Student: A tyrosine sits on a helix of the target, a cytochrome c from Alphaproteobacteria, with both helices of a small binder reaching toward it.

The target's sequence is MRSVVTALFVMFAAPAYAQSQPPIKAPAIAQTCIACHGIRGISTSKDSPSLAGQPDIFTQYQLVFMRDGQRQPGVMAGIVKTLTDENIRELGAYYAALAPPPPFAKAEPVDAAKANAIMGPRRCANCHKDDFSGQGETGRLAGQRPDYLIKALKDFRSGARRGRGMGAMMEVSVTLQDEDIALIAHYLAAKP

The starting binder's sequence is QKKESSMLRFLKWLLKELKEELKEAKADKDSDEKEIKKLERKIRGVKVDIKEEEEEEEEAEEKN

Tutor: That is the target's Tyr61. Every structure and binding outcome here is computed, not measured. Each trial changes the best binder so far, the incumbent, and is compared with it.

Student: Is the R9H+F10N variant predicted to bind more strongly?

Tutor: No, far more weakly, with no reliable placement on the target. On the binder's first helix, Arg9 forms a salt bridge with target Asp85, and Phe10 rests against target Gln60, Tyr61, Val64, Asp85 and Ile88. A small, polar asparagine probably cannot fill that space, though either change could be responsible.

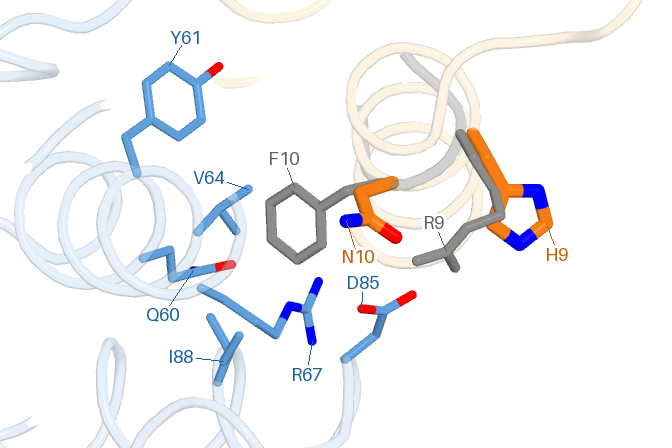
R9H+F10N near target Tyr61, Val64 and Asp85, with old side chains gray, new ones orange and target residues blue. Here and below, any dashes link polar atoms that lie close in one sampled model; the text goes by what most predictions agree on, which may be fewer bonds.

Student: Would M7F bind less well than the incumbent?

Tutor: No, it is predicted to bind far better, and becomes the incumbent. On the first helix, Phe7 meets the same target residues as methionine: Tyr61, Val64, Phe65 and Arg164. A rigid ring plausibly fits this aromatic patch more snugly. The gain comes even though binder Arg9 loses its salt bridge.

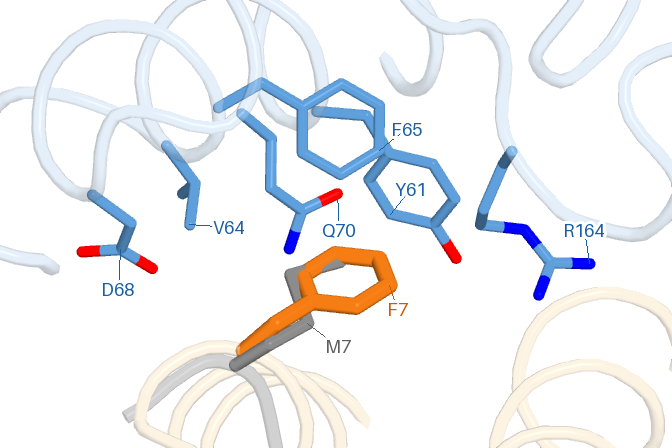
M7F beside target Tyr61, Val64, Phe65 and Arg164.

Student: What's the verdict on F7L+F10V+L14E+L18E?

Tutor: Very unfavourable, with much weaker predicted binding and no dependable pose. Both rings give way to smaller side chains. Binder Leu14, against target Gln60 and Arg89, and Leu18, grazing Arg89, become charged. Together these probably strip the first helix of its hydrophobic face.

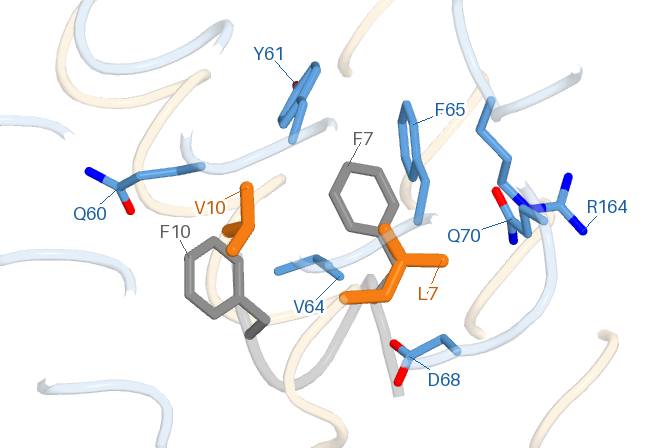
F7L and F10V near target Gln60, Tyr61, Val64 and Phe65.

Student: Does K42H+V46F give better affinity than the incumbent has?

Tutor: No, far poorer predicted affinity, and the placement is uncertain. On the second helix, Lys42 pairs with target Asp56, while Val46 just brushes target Ile57 and Tyr61. Histidine is shorter and mostly uncharged, and phenylalanine may crowd the interface.

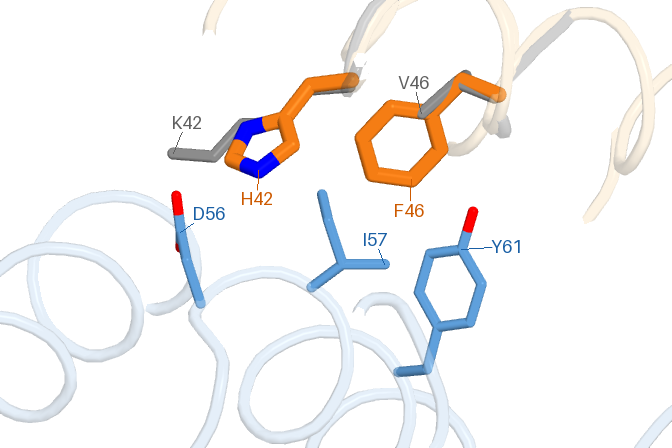
K42H+V46F near target Asp56, Ile57 and Tyr61.

Student: Is S6N+F7T+W13K+L14T predicted to bind more strongly?

Tutor: No, much more weakly, without a trustworthy pose. Binder Ser6 hydrogen-bonds to target Asp68, and Trp13 lies across target Asp85, Glu86 and Arg89. Replacing Trp13, Phe7 and Leu14 with polar residues likely sacrifices much of the buried surface.

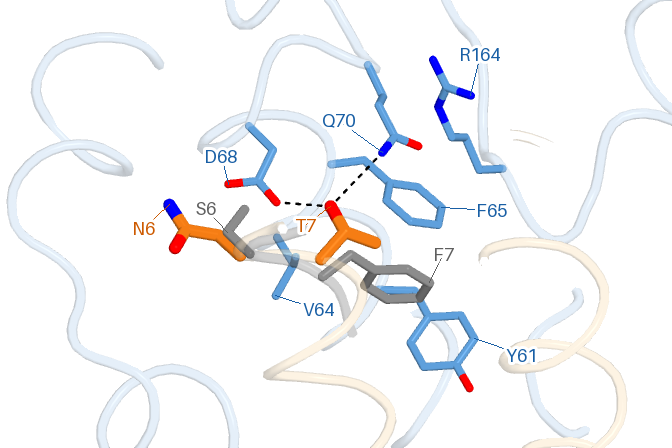
F7T and S6N near target Tyr61, Phe65 and Asp68.

Student: Would S6A+E17V+D49Y+E52Q bind less well?

Tutor: Yes, far less well in the prediction, which cannot place it reliably. Alanine lacks the hydroxyl that bonds to target Asp68, and valine shortens the side chain lying against target Arg89. On the second helix, Asp49 and Glu52 give up the charges that pair with target Arg164. Their separate effects are unknown.

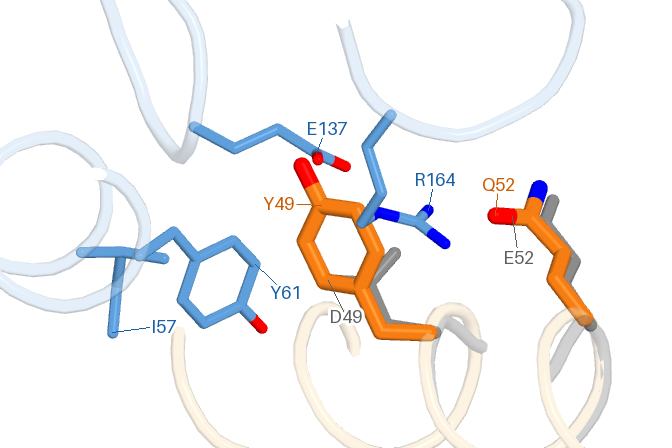
D49Y and E52Q near target Tyr61, Glu137 and Arg164.

Student: What's the verdict on E21W?

Tutor: Unfavourable: predicted binding falls sharply, and no clear pose emerges. Glu21, on the first helix, forms a salt bridge with target Arg89. Tryptophan is bulky and neutral, so that charge pair seems to matter.

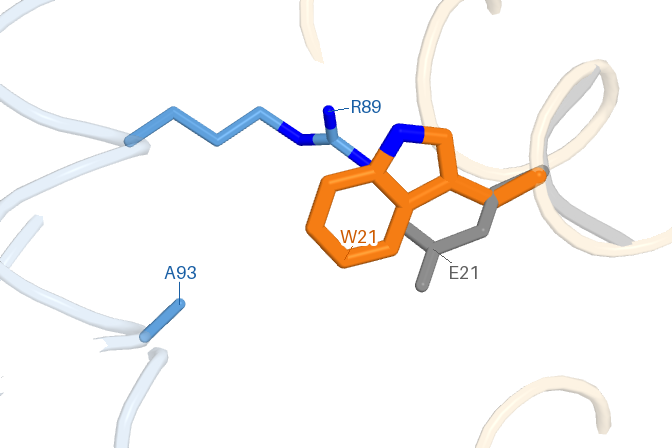
E21W near target Arg89 and Ala93.

Student: Does E17V alone give better affinity?

Tutor: No, far poorer computed affinity, with the pose in doubt. Binder Glu17 lies against target Arg89, and valine is shorter and uncharged. That may loosen the contact in this incumbent, but the contacts establish no cause.

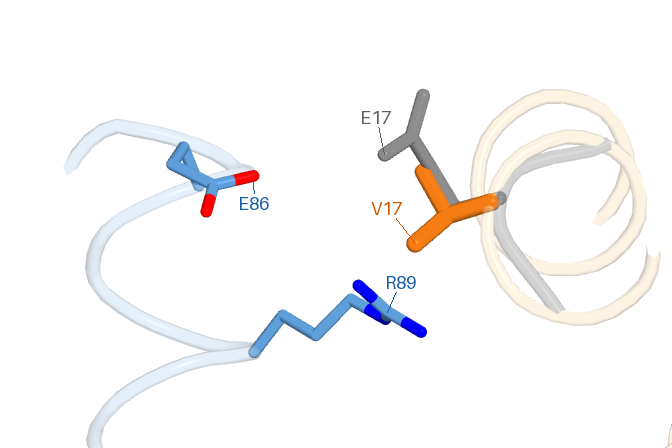
E17V near target Glu86 and Arg89.

Student: Is D49E predicted to bind more strongly?

Tutor: No, far more weakly, and it finds no convincing position. Binder Asp49 hydrogen-bonds to target Tyr61 and pairs with Arg164, but also sits near the target's negative Glu137. An extra methylene may misalign those bonds or worsen the repulsion.

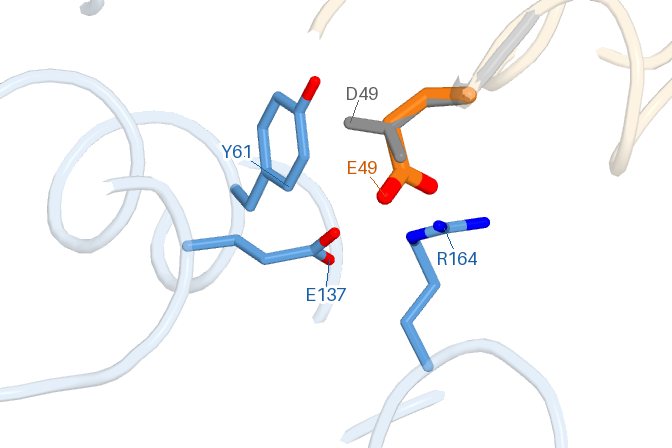
D49E near target Tyr61, Glu137 and Arg164.

Student: Would E56M bind less well?

Tutor: No, about as well by prediction, so the incumbent stays. Late in the second helix, Glu56 skims the target's loop residue Gly165. Methionine makes fuller contact there, which apparently adds little.

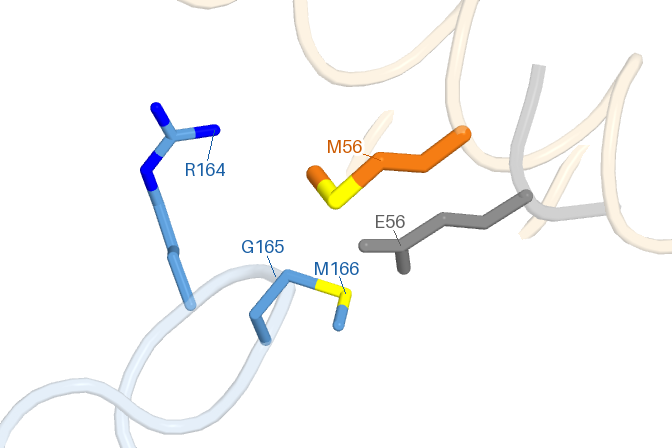
E56M beside target Arg164, Gly165 and Met166.

Student: What's the verdict on S6K+E17D+V46E+E53L?

Tutor: Strongly unfavourable, with weaker modelled binding and an unresolved pose. Lysine replaces the serine bonded to target Asp68, aspartate shortens the reach toward target Arg89, and glutamate puts a charge by target Ile57. Leucine cannot keep binder Glu53's salt bridge with target Arg164. Any of these might contribute.

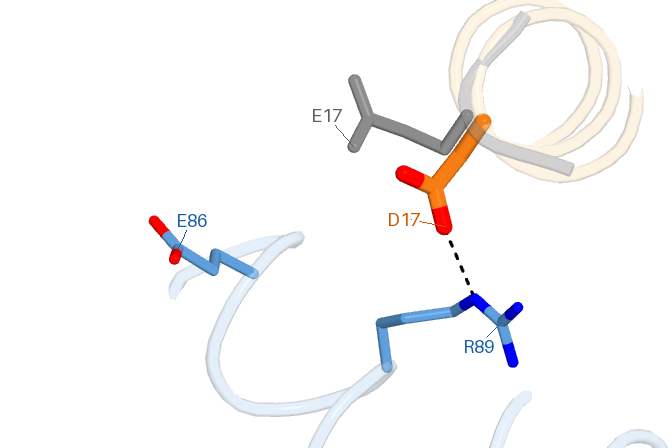
E17D near target Glu86 and Arg89.

Student: Does F10Y+D49H give better affinity?

Tutor: Yes, better predicted affinity, and both changes carry forward. Binder Tyr10 stays against target Val64, Asp85 and Ile88, leaves Tyr61 and gains a hydrogen bond to Gln60. Binder His49 gives up the salt bridge with target Arg164 but still touches it, and hydrogen-bonds to both Tyr61 and Glu137. A likely repulsion thus becomes a bond. Binder Arg9 also regains target Asp85, though it sits near the like-charged Arg67. Neither change can take sole credit.

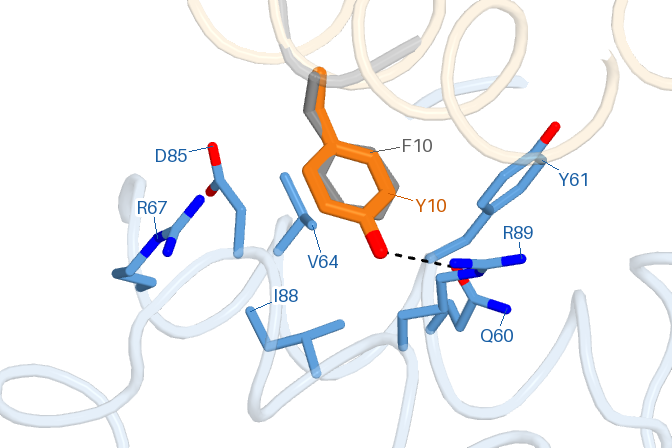
F10Y among target Gln60, Val64, Asp85 and Ile88.

Student: Is D32T predicted to bind more strongly?

Tutor: No, it appears comparable, and is not kept. Neither residue at this binder loop position makes steady contact with the target. Binder Lys42 loses contact with target Ile57, at no evident cost.

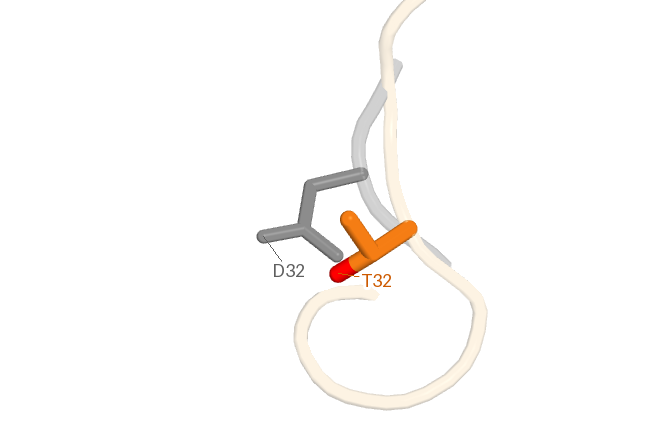
D32T, with no target residue close enough to be drawn.

Student: Would L11I+L14I bind less well?

Tutor: No, it is expected to bind about as well, so the incumbent stands. On the first helix, Ile11 rests on target Tyr61 as leucine does. Ile14 only grazes target Gln60, Arg89 and their neighbours, and binder Glu17 loses the salt bridge it has with Arg89 in the incumbent. Keeping similar hydrophobic bulk seems sufficient.

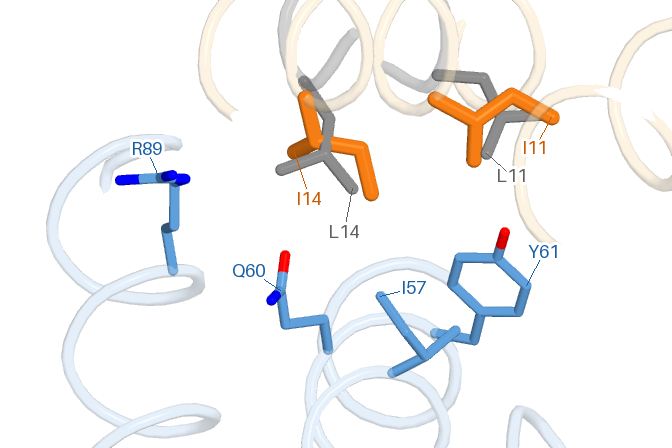
L11I+L14I near target Ile57, Gln60, Tyr61 and Arg89.

Student: What's the verdict on F7M+Y10F?

Tutor: Unfavourable, with far weaker predicted binding. Binder Met7 keeps the target's aromatic patch and gains a backbone hydrogen bond to Asp68, but loses Arg164. Phe10 cannot hydrogen-bond to target Gln60. Binder His49 trades target Glu137 for Phe65, and Glu17 loses its salt bridge. His49 evidently does not suffice with both positions reverted.

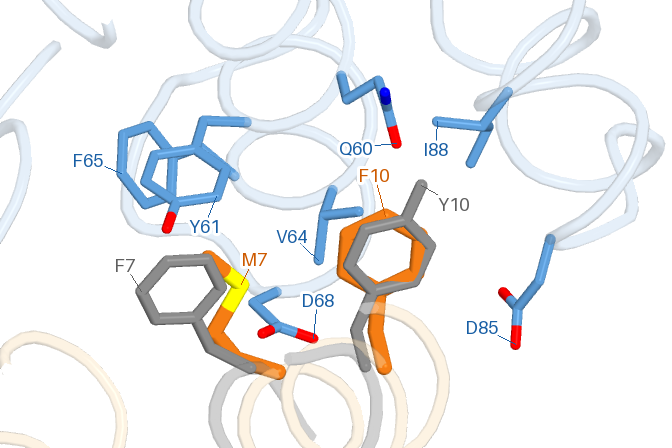
F7M+Y10F near target Gln60, Tyr61, Phe65 and Asp68.

Student: Does L11I+E17V+K38D+E56I give better affinity?

Tutor: Yes, better computed affinity, making this the incumbent. Binder Ile11 keeps target Tyr61, and Val17 keeps touching target Arg89 without the salt bridge. Asp38, on the second helix, has no steady target contact, like the lysine it replaces, and Ile56 now brushes target Gly165. Binder Leu14 loses Arg89, while Lys42 comes near that like charge. These contacts do not explain the gain. E17V fares badly alone in an earlier incumbent, so its effect probably depends on the surrounding sequence.

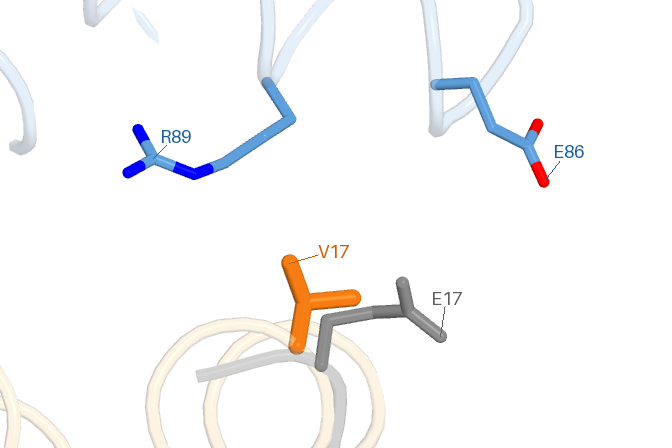
E17V beside target Glu86 and Arg89.

Student: Is I11Q+L14S+E52Y+E53F predicted to bind more strongly?

Tutor: No, far more weakly. Binder Gln11 adds a hydrogen bond to target Tyr61, but Ser14 retains only slight contact with Gln60. Binder Tyr52 bonds to the backbone of target Gly165, and Phe53 lies against Arg164 and Met166. These new contacts apparently cannot repay the loss of both salt bridges to Arg164 and of the first helix's hydrophobic bulk.

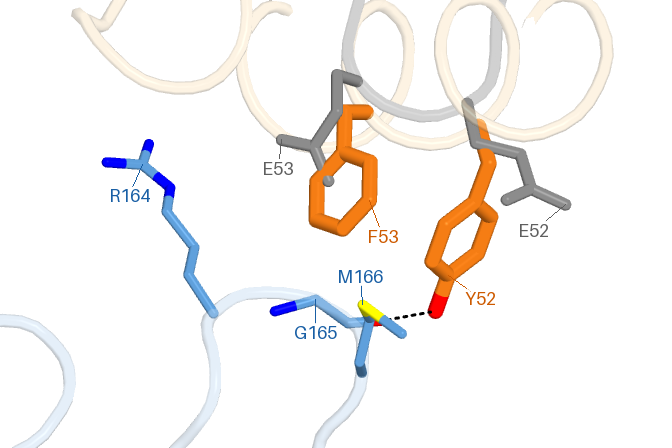
E52Y and E53F near target Arg164, Gly165 and Met166.

Student: Which design is best overall?

Tutor: The one carrying M7F+F10Y+L11I+E17V+K38D+D49H+E56I. It is predicted to bind far better than the start, with a confidently modelled interface.

Its sequence is QKKESSFLRYIKWLLKVLKEELKEAKADKDSDEKEIKDLERKIRGVKVHIKEEEEIEEEAEEKN

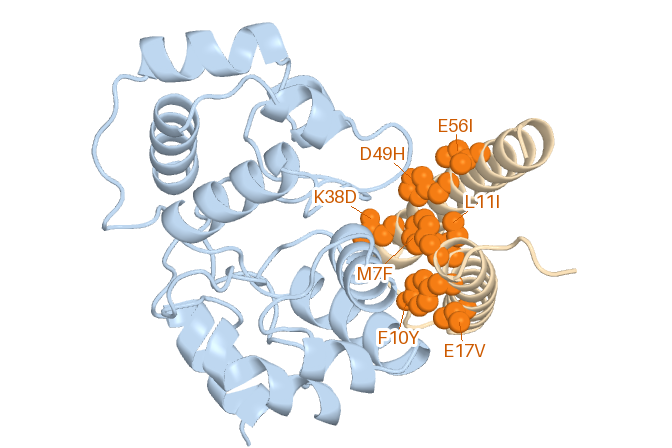
The final complex, with the target pale blue, the binder pale orange and side chains that differ from the start as orange spheres.

Student: What does this target want from a binder?

Tutor: The predictions favor a hydrophobic first-helix face around target Tyr61, Val64 and Phe65. The clearest case is phenylalanine at binder position 7. The best design supports it with Trp13 and aliphatic residues at 11 and 14. Tyr10 and His49 are favored as a pair, hydrogen-bonding to target Gln60, Tyr61 and Glu137.

Around that core, they favor complementary partners: binder Glu21 for target Arg89 and, on evidence from combined changes only, Ser6 for target Asp68, Lys42 for target Asp56, and Glu52 and Glu53 for target Arg164. Binder positions 32 and 56 look tolerant, while 17 depends on context. They disfavor shrinking the core side chains or making them polar, glutamate at 49, and trading the salt bridges at 21, 52 and 53 for aromatic bulk.